The site on the DUF5648 domain-containing protein from Bdelloidea posed a mixed chemical problem: aromatic rings lay alongside a loop rich in glutamate and glycine, so a binder faced nonpolar surface, negative charge and bare backbone together.

Target sequence: MDLVTVHQGYAISTGNWWRFWLTLSPKAEDNDFNFNKEVFRVYRTAQPNTVPIYAFHSEKNGLKHNILQQSPNNDESGPNFTNDGIMCYAFSGPHDAPGLIPIYRFWADASYYNDIPGRRYLLSPQKEPEEGAGWEFDKVAFYAFPPAE

Starting minibinder, 65 residues: SLDDAPEIRWAEYSPEIKEEMREIMKTPEYQAARLEIAKEAKTLKEFGQRADYALYRMLMEQKAQ

Predicted complex (target, then binder):
């Protein structure tokens, strides 16, 4: 019942152009992000067959980005990420509810950014991300509902 | 127009071409172009298409040498 939209913002500030921020509340977020994409829908609260989805962020020199993942451990996202806790609830399998789509995770090497060490991550419901070239497919992160029309 | 530009399908490029593109991505010229596109683009799709076109152009110019 509580389907909510995950919004993605991207940053155009100096020093980092492959920074993304995922949130349920784009109006409450940092002004550095331009929120122009509704990526998928999830549950705000636990529902039958759902699993918790954790938000992890990394920040260097005032430049931040985040990723959503099923694991509460930062070994999946890397040692420079901090667990911000459960953001939402989604599914670990494609058939745990009707109408689910895979949410693909991609990574890009930090060397692309020059100013921020470590990998950057991107979640996309498309195997060919709209965000452009350079995103290497990693895995299906979780299953969620497609964005609203 | 950008609508007529070839679409880059990153996964379909060879590892060698991907490495060449990664090196172009590190250059000040590409970084400056990408930043200007980010300021101008109205949608993420437009941003990605324009950034990919700039990358493709720089790769072709490099190979023409």
């Amino acid at each position: 019942m509580d389907l909510v939209t995950v919004h993605q913002g991207y940053a155009i500030s100096t020093g980092n152009w492959w920074r993304f921020w995922l949130t349920l509340s784009p109006k409450a977020e940092d002004n550095d992000f331009n929120f122009n994409k509704e990526v998928f829908r999830v549950y705000r609260t636990a529902q039958p067959n759902t699993v918790p989805i954790y938000a992890f962020h990394s920040e260097k020199n005032g430049l931040k980005h985040n990723i959503l993942q099923q694991s509460p451990n930062n070994d999946e996202s890397g040692p420079n990420f901090t667990n911000d806790g459960i953001m939402c609830y989604a599914f670990s399998g494609p058939h745990d509810a009707p109408g689910l789509i895979p949410i693909y995770r991609f990574w890009a090497d930090a060397s692309y950014y020059n100013d921020i060490p470590g990998r950057r991550y991107l979640l996309s419901p498309q195997k060919e991300p709209e965000e452009g070239a350079g995103w290497e497919f990693d895995k299906v992160a979780f299953y969620a509902f497609p964005p609203a029309e | 127009s950008l609508d007529d530009a070839p679409e880059i399908r990153w996964a379909e490029y060879s590892p060698e071409i991907k490495e060449e593109m990664r090196e172009i991505m590190k250059t000040p010229e590409y970084q400056a172009a990408r930043l200007e596109i980010a300021k101008e683009a109205k949608t993420l799709k437009e941003f990605g298409q324009r950034a990919d076109y700039a990358l493709y152009r720089m790769l072709m110019e490099q190979k023409a040498q």

Nothing was measured at the bench; all structures and outcomes were computed. In the starting model, binder Trp10, Lys18 and Arg22 converged on target Glu136, binder Met25 and Arg34 lay against target Trp18, and binder Asp52 hydrogen-bonded to the backbone of target Ala133. Each mutant was built on, and compared with, the best binder so far, called the reference.

Mutant 1 had asparagine in place of Gln31, methionine in place of Ala38 and serine in place of Leu44. Gln31 had grazed target Tyr112, Ala38 had rested on target Ile12, and Leu44 on target Tyr10 and Glu131. Logged these replacements. Predicted affinity for the target: greatly improved. This became the reference. Asn31 now met target Asn16, Met38 brushed target Ala11, and Ser44 lay against target Glu130. Binder Arg34 gained a hydrogen bond to the backbone of target Asn16, and binder Met25 and Phe47 reached target Trp17 and Trp18, respectively, although binder Arg22 lost its hydrogen bond to target Tyr112. The helices may have settled more favorably, but no single replacement could be credited.

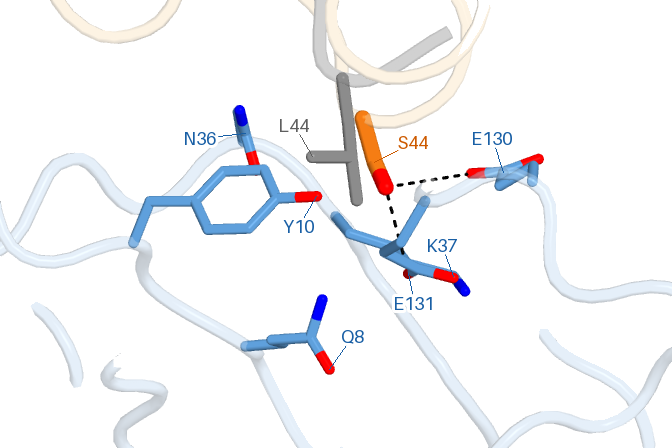
Serine (orange) in place of Leu44 (gray), with target residues including Tyr10, Glu130 and Glu131 in blue. Throughout, dashed lines are the polar contacts of just the one model drawn; some don't hold up in repeat predictions, and the text doesn't count them.

Mutant 2 had histidine in place of Trp10, lysine in place of Ala11 and leucine in place of Met25. Trp10 had covered target Ala133 and Gly134 and hydrogen-bonded to Glu136; Ala11 had skimmed target Glu128, and Met25 had contacted target Trp17. The predicted effect on binding, judged against the reference, was a large reduction. No reliable bound arrangement emerged. Histidine's smaller ring may have covered the loop poorly, though its share was uncertain.

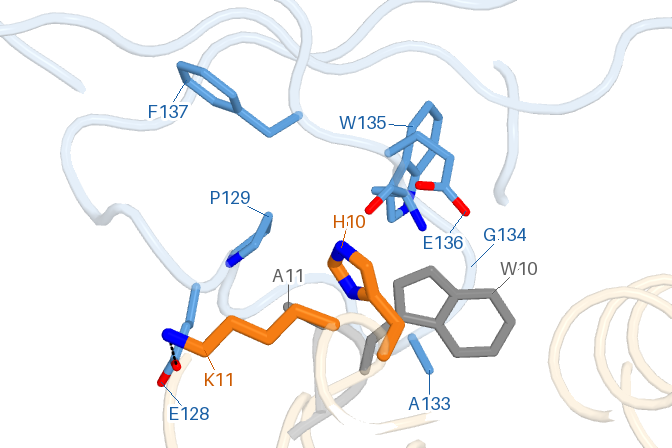
Histidine in place of Trp10 and lysine in place of Ala11, with target Glu128, Ala133, Gly134 and Glu136.

Mutant 3 put lysine in place of Arg9, leucine in place of Lys18 and tyrosine in place of Lys26. Arg9 had leaned on target Glu128, Lys18 had formed a salt bridge with target Glu136, and Lys26 had just reached target Tyr112 and Tyr113. The variant was expected to lose much of its affinity. Its placement was uncertain. Leucine could not pair with a carboxylate, which plausibly contributed.

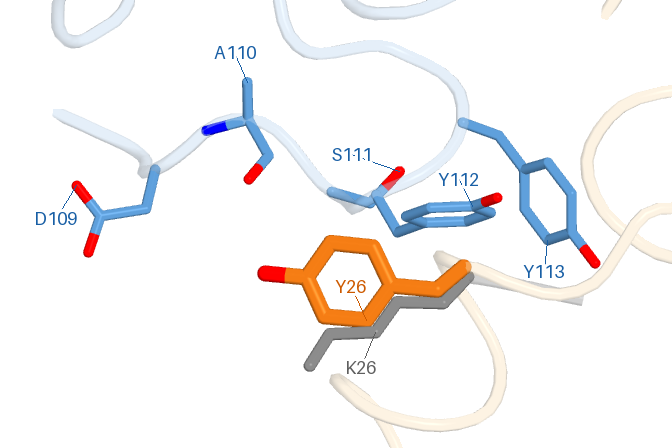
Tyrosine in place of Lys26, overlaid on the reference pose, with target Tyr112 and Tyr113.

Mutant 4 carried leucine in place of Lys26 and tryptophan in place of Met38. The lysine had lightly touched target Tyr112 and Tyr113, and the methionine target Ala11. For this pair, computed binding was far lower. No dependable contacts could be read. Either the lost charge or the bulky indole might have been responsible.

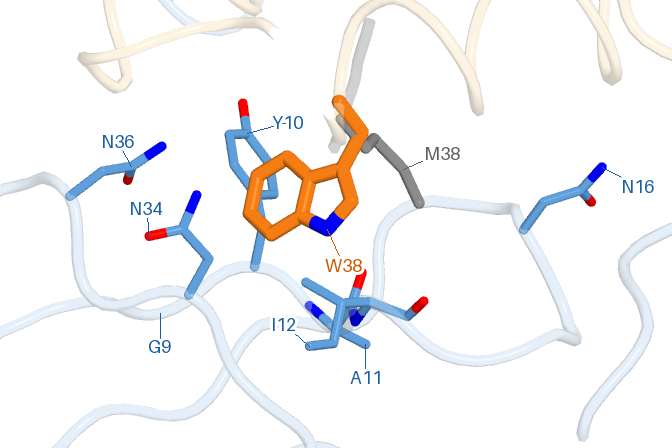
Tryptophan in place of Met38, overlaid on the reference pose, with target Tyr10, Ala11 and Ile12.

Mutant 5 had leucine in place of Asn31, alanine in place of Leu35 and phenylalanine in place of Leu55. Asn31 had sat against target Asn16, while the leucines had grazed target Ile12 and Ala133, respectively. If these replacements were made, binding was predicted to be much poorer. The complex was not clearly defined, and the modest earlier contacts did not explain so large a loss.

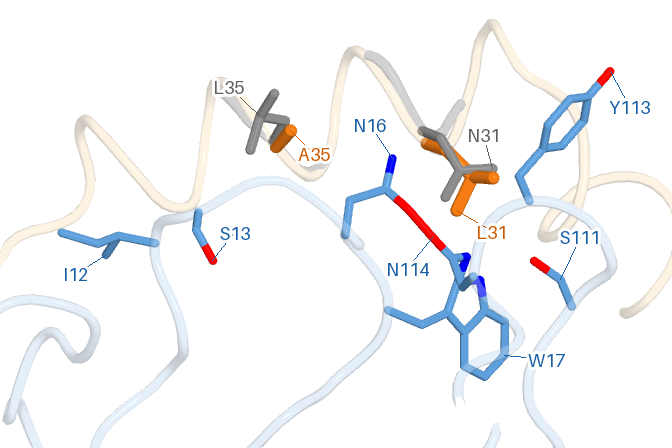
Leucine in place of Asn31 and alanine in place of Leu35, overlaid on the reference pose, with target Ile12 and Asn16.

Mutant 6 put methionine in place of Arg22 and lysine in place of Arg34. Arg22 had paired with target Glu136; Arg34 had bonded to the backbone of target Asn16 and lain across Trp17 and Trp18. Carrying both, the binder formed a modelled interaction far weaker than the reference's. It found no convincing position. Methionine removed a charge, and lysine lacked the flat guanidinium group that suits aromatic rings; either could have mattered.

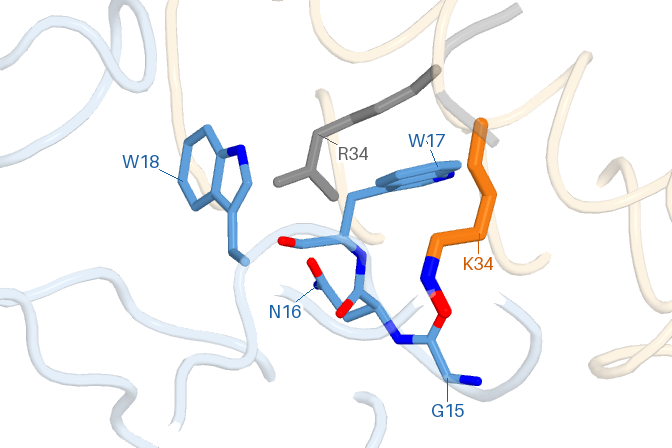
Lysine in place of Arg34, with target Asn16, Trp17 and Trp18.

Mutant 7 had only valine in place of Lys26, a first-helix residue at the fringe of target Tyr112 and Tyr113. Logged this replacement. Predicted affinity: sharply worsened. The binder could not be placed reliably. Such faint contacts did not explain the result; lysine's charge or its greater preference for helices may have counted. The change at this position might also have sufficed to impair mutants 3 and 4.

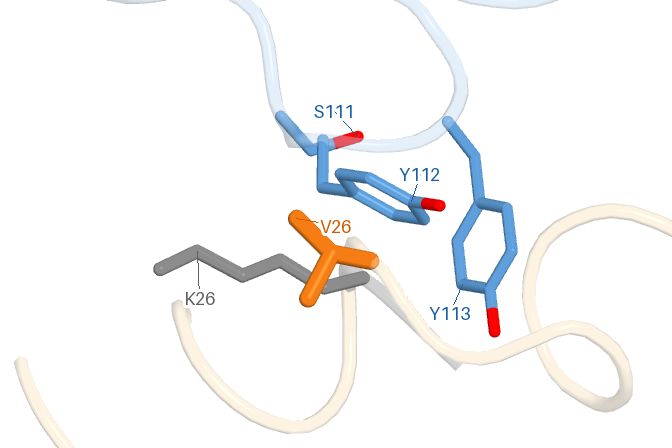
Valine in place of Lys26, overlaid on the reference pose, with target Ser111, Tyr112 and Tyr113.

Mutant 8 combined glycine in place of Arg22, tyrosine in place of Arg34 and arginine in place of Lys42. Arg22 had engaged target Glu136, and Arg34 target Asn16, Trp17 and Trp18; Lys42 had scarcely met target Asn36. The computed effect on binding, against the reference, was a steep reduction. The binding geometry remained unresolved. As in mutant 6, losing both interface arginines was a likely cause, and glycine may also have loosened the first helix.

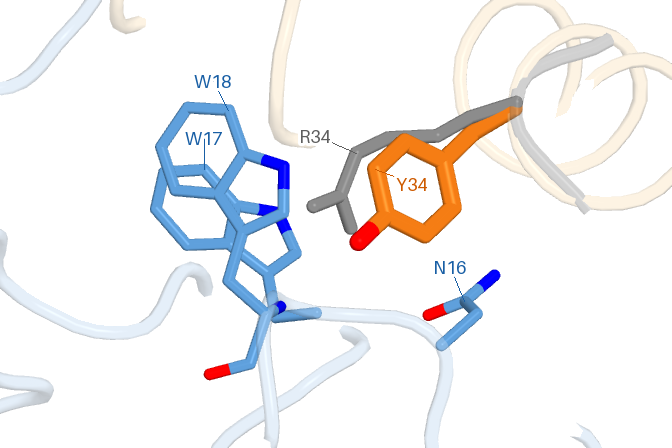
Tyrosine in place of Arg34, overlaid on the reference pose, with target Asn16, Trp17 and Trp18.

Mutant 9 had valine in place of Arg9, which had contacted target Glu128, and arginine in place of Lys18, a salt-bridge partner of target Glu136. This variant was predicted to lose a great deal of affinity. No trustworthy complex resulted. Position 18 stayed positive, so the cause may have been arginine's different shape there or the loss of Arg9 beside the acidic loop.

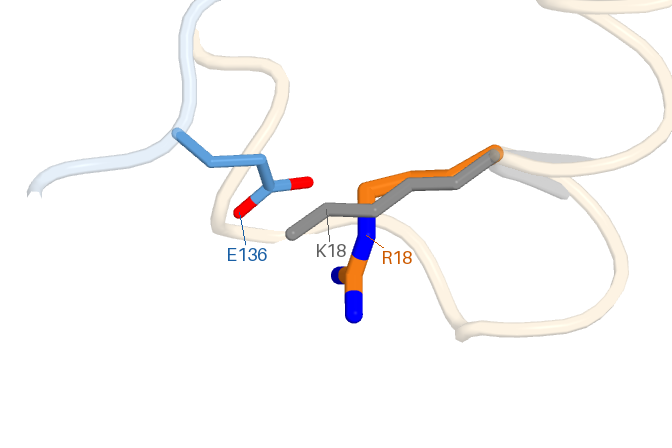
Arginine in place of Lys18, overlaid on the reference pose, with target Glu136.

Mutant 10 put glycine in place of Lys26, isoleucine in place of Pro28 and isoleucine in place of Phe47. Lys26 had brushed target Tyr112 and Tyr113, Pro28 had lacked a consistent partner, and Phe47 had pressed against target Trp18. For this set, expected binding was much lower. Its orientation was indeterminate. Lost aromatic packing may have contributed, but could not be separated from the removal of Lys26.

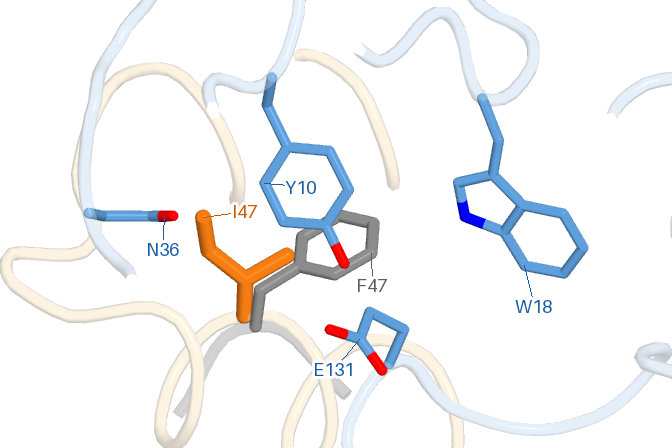
Isoleucine in place of Phe47, overlaid on the reference pose, with target Tyr10 and Trp18.

Mutant 11 had isoleucine in place of Ser44, which had touched target Glu130 from the third helix. If this replacement was made, binding was predicted to be better, and the mutant became the reference. Ile44 nestled against target Tyr10, Trp18 and Glu131, and binder Met38 also reached target Trp18. Binder Met25 and Asn31 gave up their packing against target Trp17 and Asn16, respectively. A branched nonpolar side chain probably filled the space beside the rings better than serine had.

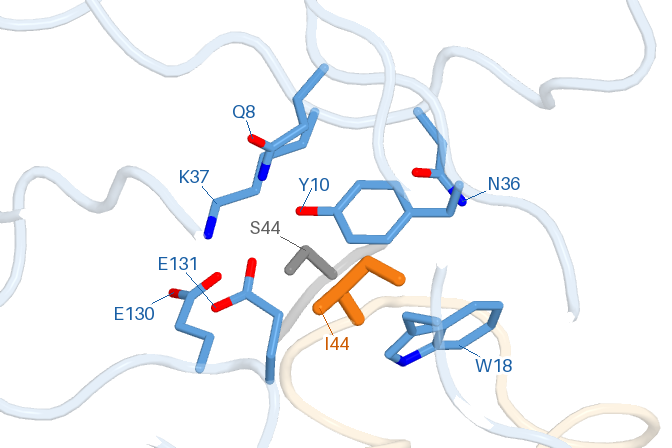
Isoleucine in place of Ser44, with target Tyr10, Trp18, Glu130 and Glu131.

Mutant 12 carried valine in place of Ile8, glutamine in place of Asn31 and glutamate in place of Leu35. Ile8 had made no persistent contact, Asn31 had grazed target Asn16 and Tyr113, and Leu35 had rested on target Asn16. Carrying these, the binder formed a far weaker predicted interaction than the reference did. New contacts could not be assigned. A carboxylate at position 35 may have been costly to shield from water.

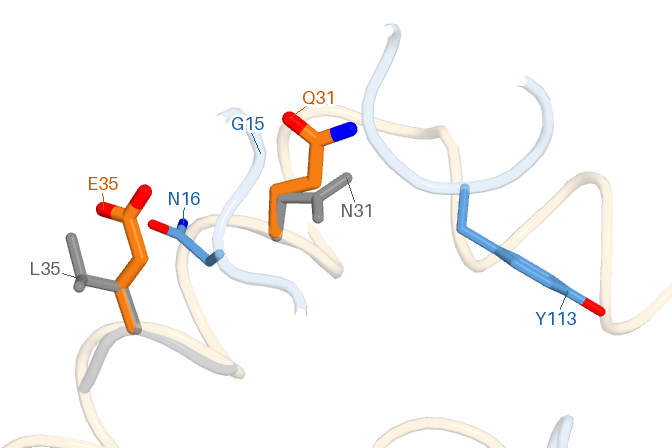
Glutamine in place of Asn31 and glutamate in place of Leu35, overlaid on the reference pose, with target Asn16 and Tyr113.

Mutant 13 had tyrosine in place of Leu2, alanine in place of Met38 and leucine in place of Ile44. Leu2 had held no regular contact; Met38 had met target Ile12 and Trp18, and Ile44 target Tyr10, Trp18 and Glu131. Logged all three. Computed affinity: greatly worsened. Tyr2 found no lasting partner, Ala38 kept target Ile12, and Leu44 kept target Tyr10. Neither of those two packed against target Trp18, suggesting that reach and shape mattered beyond nonpolar character.

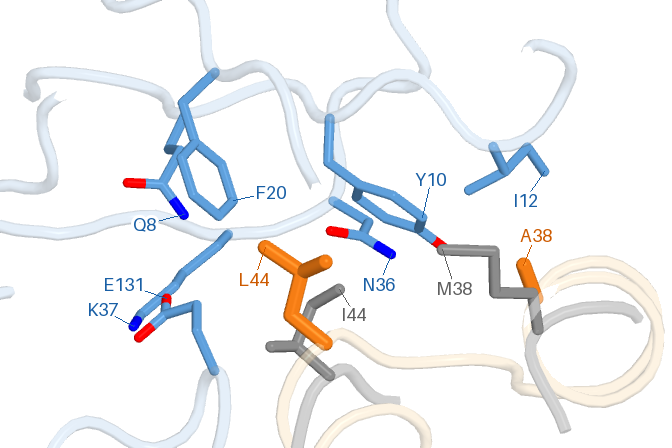
Leucine in place of Ile44 and alanine in place of Met38, with target Tyr10, Ile12 and Glu131.

Mutant 14 put asparagine in place of Ile44, the neighbor of target Tyr10, Trp18 and Glu131. The predicted effect on binding, relative to the reference, was a large reduction. No well-defined complex appeared. An amide probably suited the aromatic surface poorly; since the smaller serine had been tolerated, size together with polarity seemed the likelier problem.

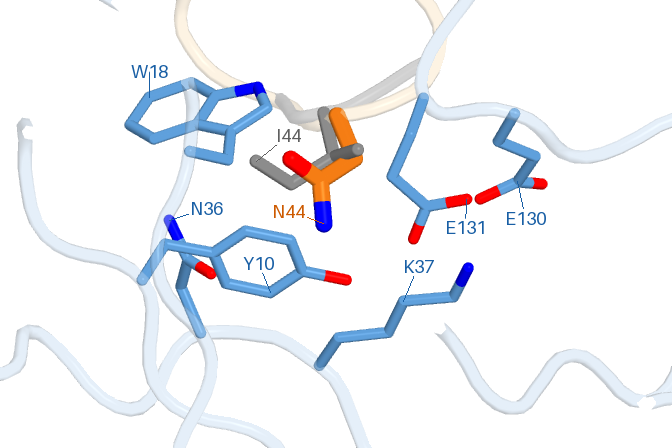
Asparagine in place of Ile44, overlaid on the reference pose, with target Tyr10, Trp18 and Glu131.

Mutant 15 combined phenylalanine in place of Arg9, aspartate in place of Met38 and methionine in place of Ile44. Arg9 had adjoined target Glu128, while Met38 and Ile44 together had covered target Tyr10, Ile12, Trp18 and Glu131. The variant was expected to lose affinity heavily. Its position was left in doubt. Putting an acid against nonpolar surface was one plausible cause, and removing a positive charge near a glutamate another.

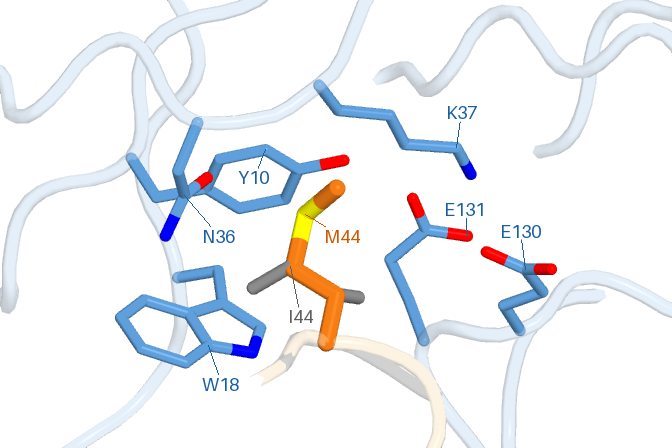
Methionine in place of Ile44, overlaid on the reference pose, with target Tyr10, Trp18 and Glu131.

Mutant 16 had leucine in place of Ala11, glutamine in place of Asn31 and glutamate in place of Lys45. Ala11 had skimmed target Glu128, and Asn31 target Asn16 and Tyr113; Lys45 had lain against target Glu130. If these were made, modelled binding was likely to be far poorer. The interface could not be read with confidence. Reversing the charge at position 45 may have repelled the acidic loop.

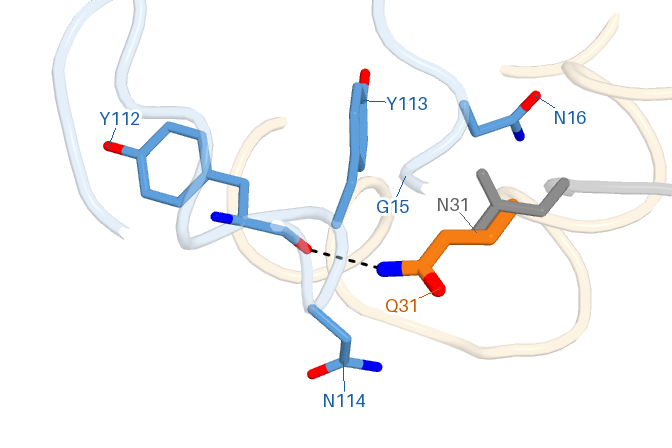
Glutamine in place of Asn31, with target Asn16, Tyr112 and Tyr113.

Mutant 17 put arginine in place of Glu7 and arginine in place of Ala11, both in the binder's N-terminal loop. Glu7 had lacked a stable contact, and Ala11 had only grazed target Glu128. For this pair, predicted binding was higher, and the mutant became the reference. Arg7 hydrogen-bonded to the backbone of target Pro129, and Arg11 formed a salt bridge with target Glu128. Binder Ile8 gained packing against target Ala133 as binder Met25 and Asp52 lost theirs, and binder Lys26 reached target Asn114. Long cationic side chains probably complemented the acidic loop, although neither was tested alone.

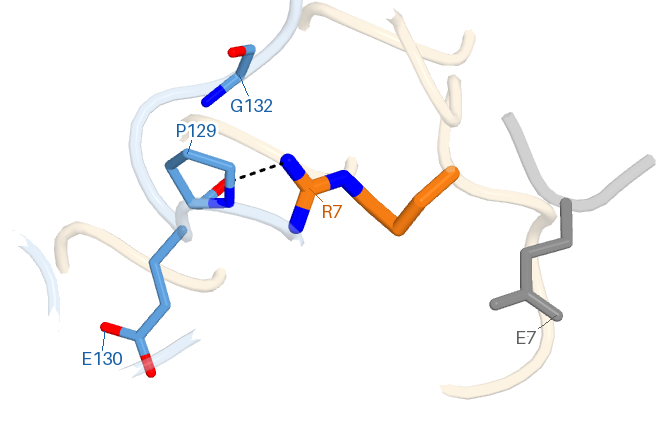
Arginine in place of Glu7, with target Pro129, Glu130 and Gly132.

Mutant 18 had asparagine in place of Leu35, which had rested on target Asn16 from the second helix. Carrying it, the binder formed a computed interaction weaker than the reference's. Asn35 only brushed target Gly15. Binder Arg34 lost its hydrogen bond to the backbone of target Asn16, and binder Arg22 and Lys26 no longer lay against target Tyr113 and Asn114, respectively. Leucine's nonpolar bulk may have held these neighbors in position.

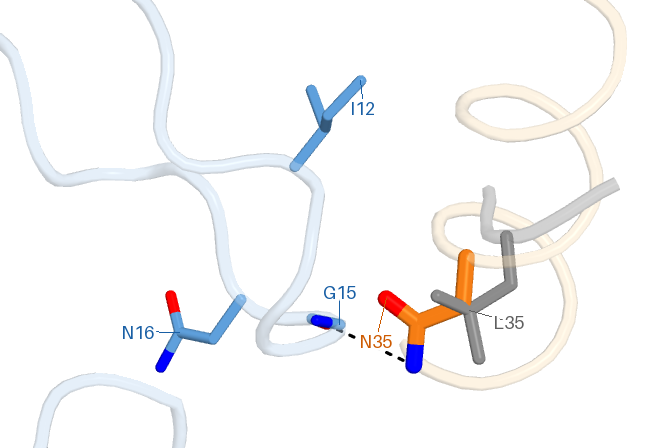
Asparagine in place of Leu35, with target Ile12, Gly15 and Asn16.

The best design overall was mutant 17, which had a confidently modelled interface and was predicted to bind far better than the start. It carried forward Arg7, Arg11, Asn31, Met38 and Ile44.

Final sequence: SLDDAPRIRWREYSPEIKEEMREIMKTPEYNAARLEIMKEAKTIKEFGQRADYALYRMLMEQKAQ

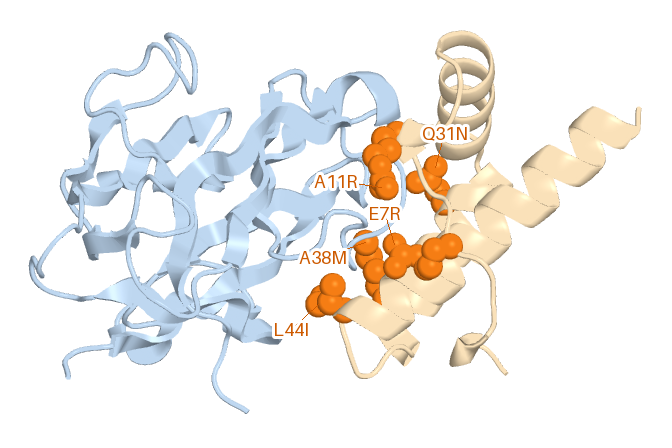
The whole final complex, with the target pale blue, the binder pale orange and side chains that differ from the start as orange spheres.

Along the target's acidic stretch, the predictions favored positive side chains: binder Arg9 and Arg11 at target Glu128, Lys45 at target Glu130, and Lys18 and Arg22 at target Glu136. Binder Trp10 covered target Ala133 and Gly134, while binder Arg7 and Asp52 hydrogen-bonded to the loop's backbone. On the aromatic surface they favored well-fitted nonpolar groups, with binder Ile44, Met38 and Phe47 gathered around target Tyr10, Ile12 and Trp18. Nearby, they favored keeping binder Arg34 and Leu35 at target Asn16, Met25 at target Trp17, and Lys26 beside target Tyr112 and Asn114.

The clearest evidence, from single replacements, supported lysine at binder position 26, leucine at 35 and isoleucine at 44, and argued against valine at 26 or asparagine at 35 or 44. Less directly, from combined replacements, the predictions favored a binder that avoided removing interface cations, placing acids at 35, 38 or 45, or shrinking the side chains at 10, 38 and 47.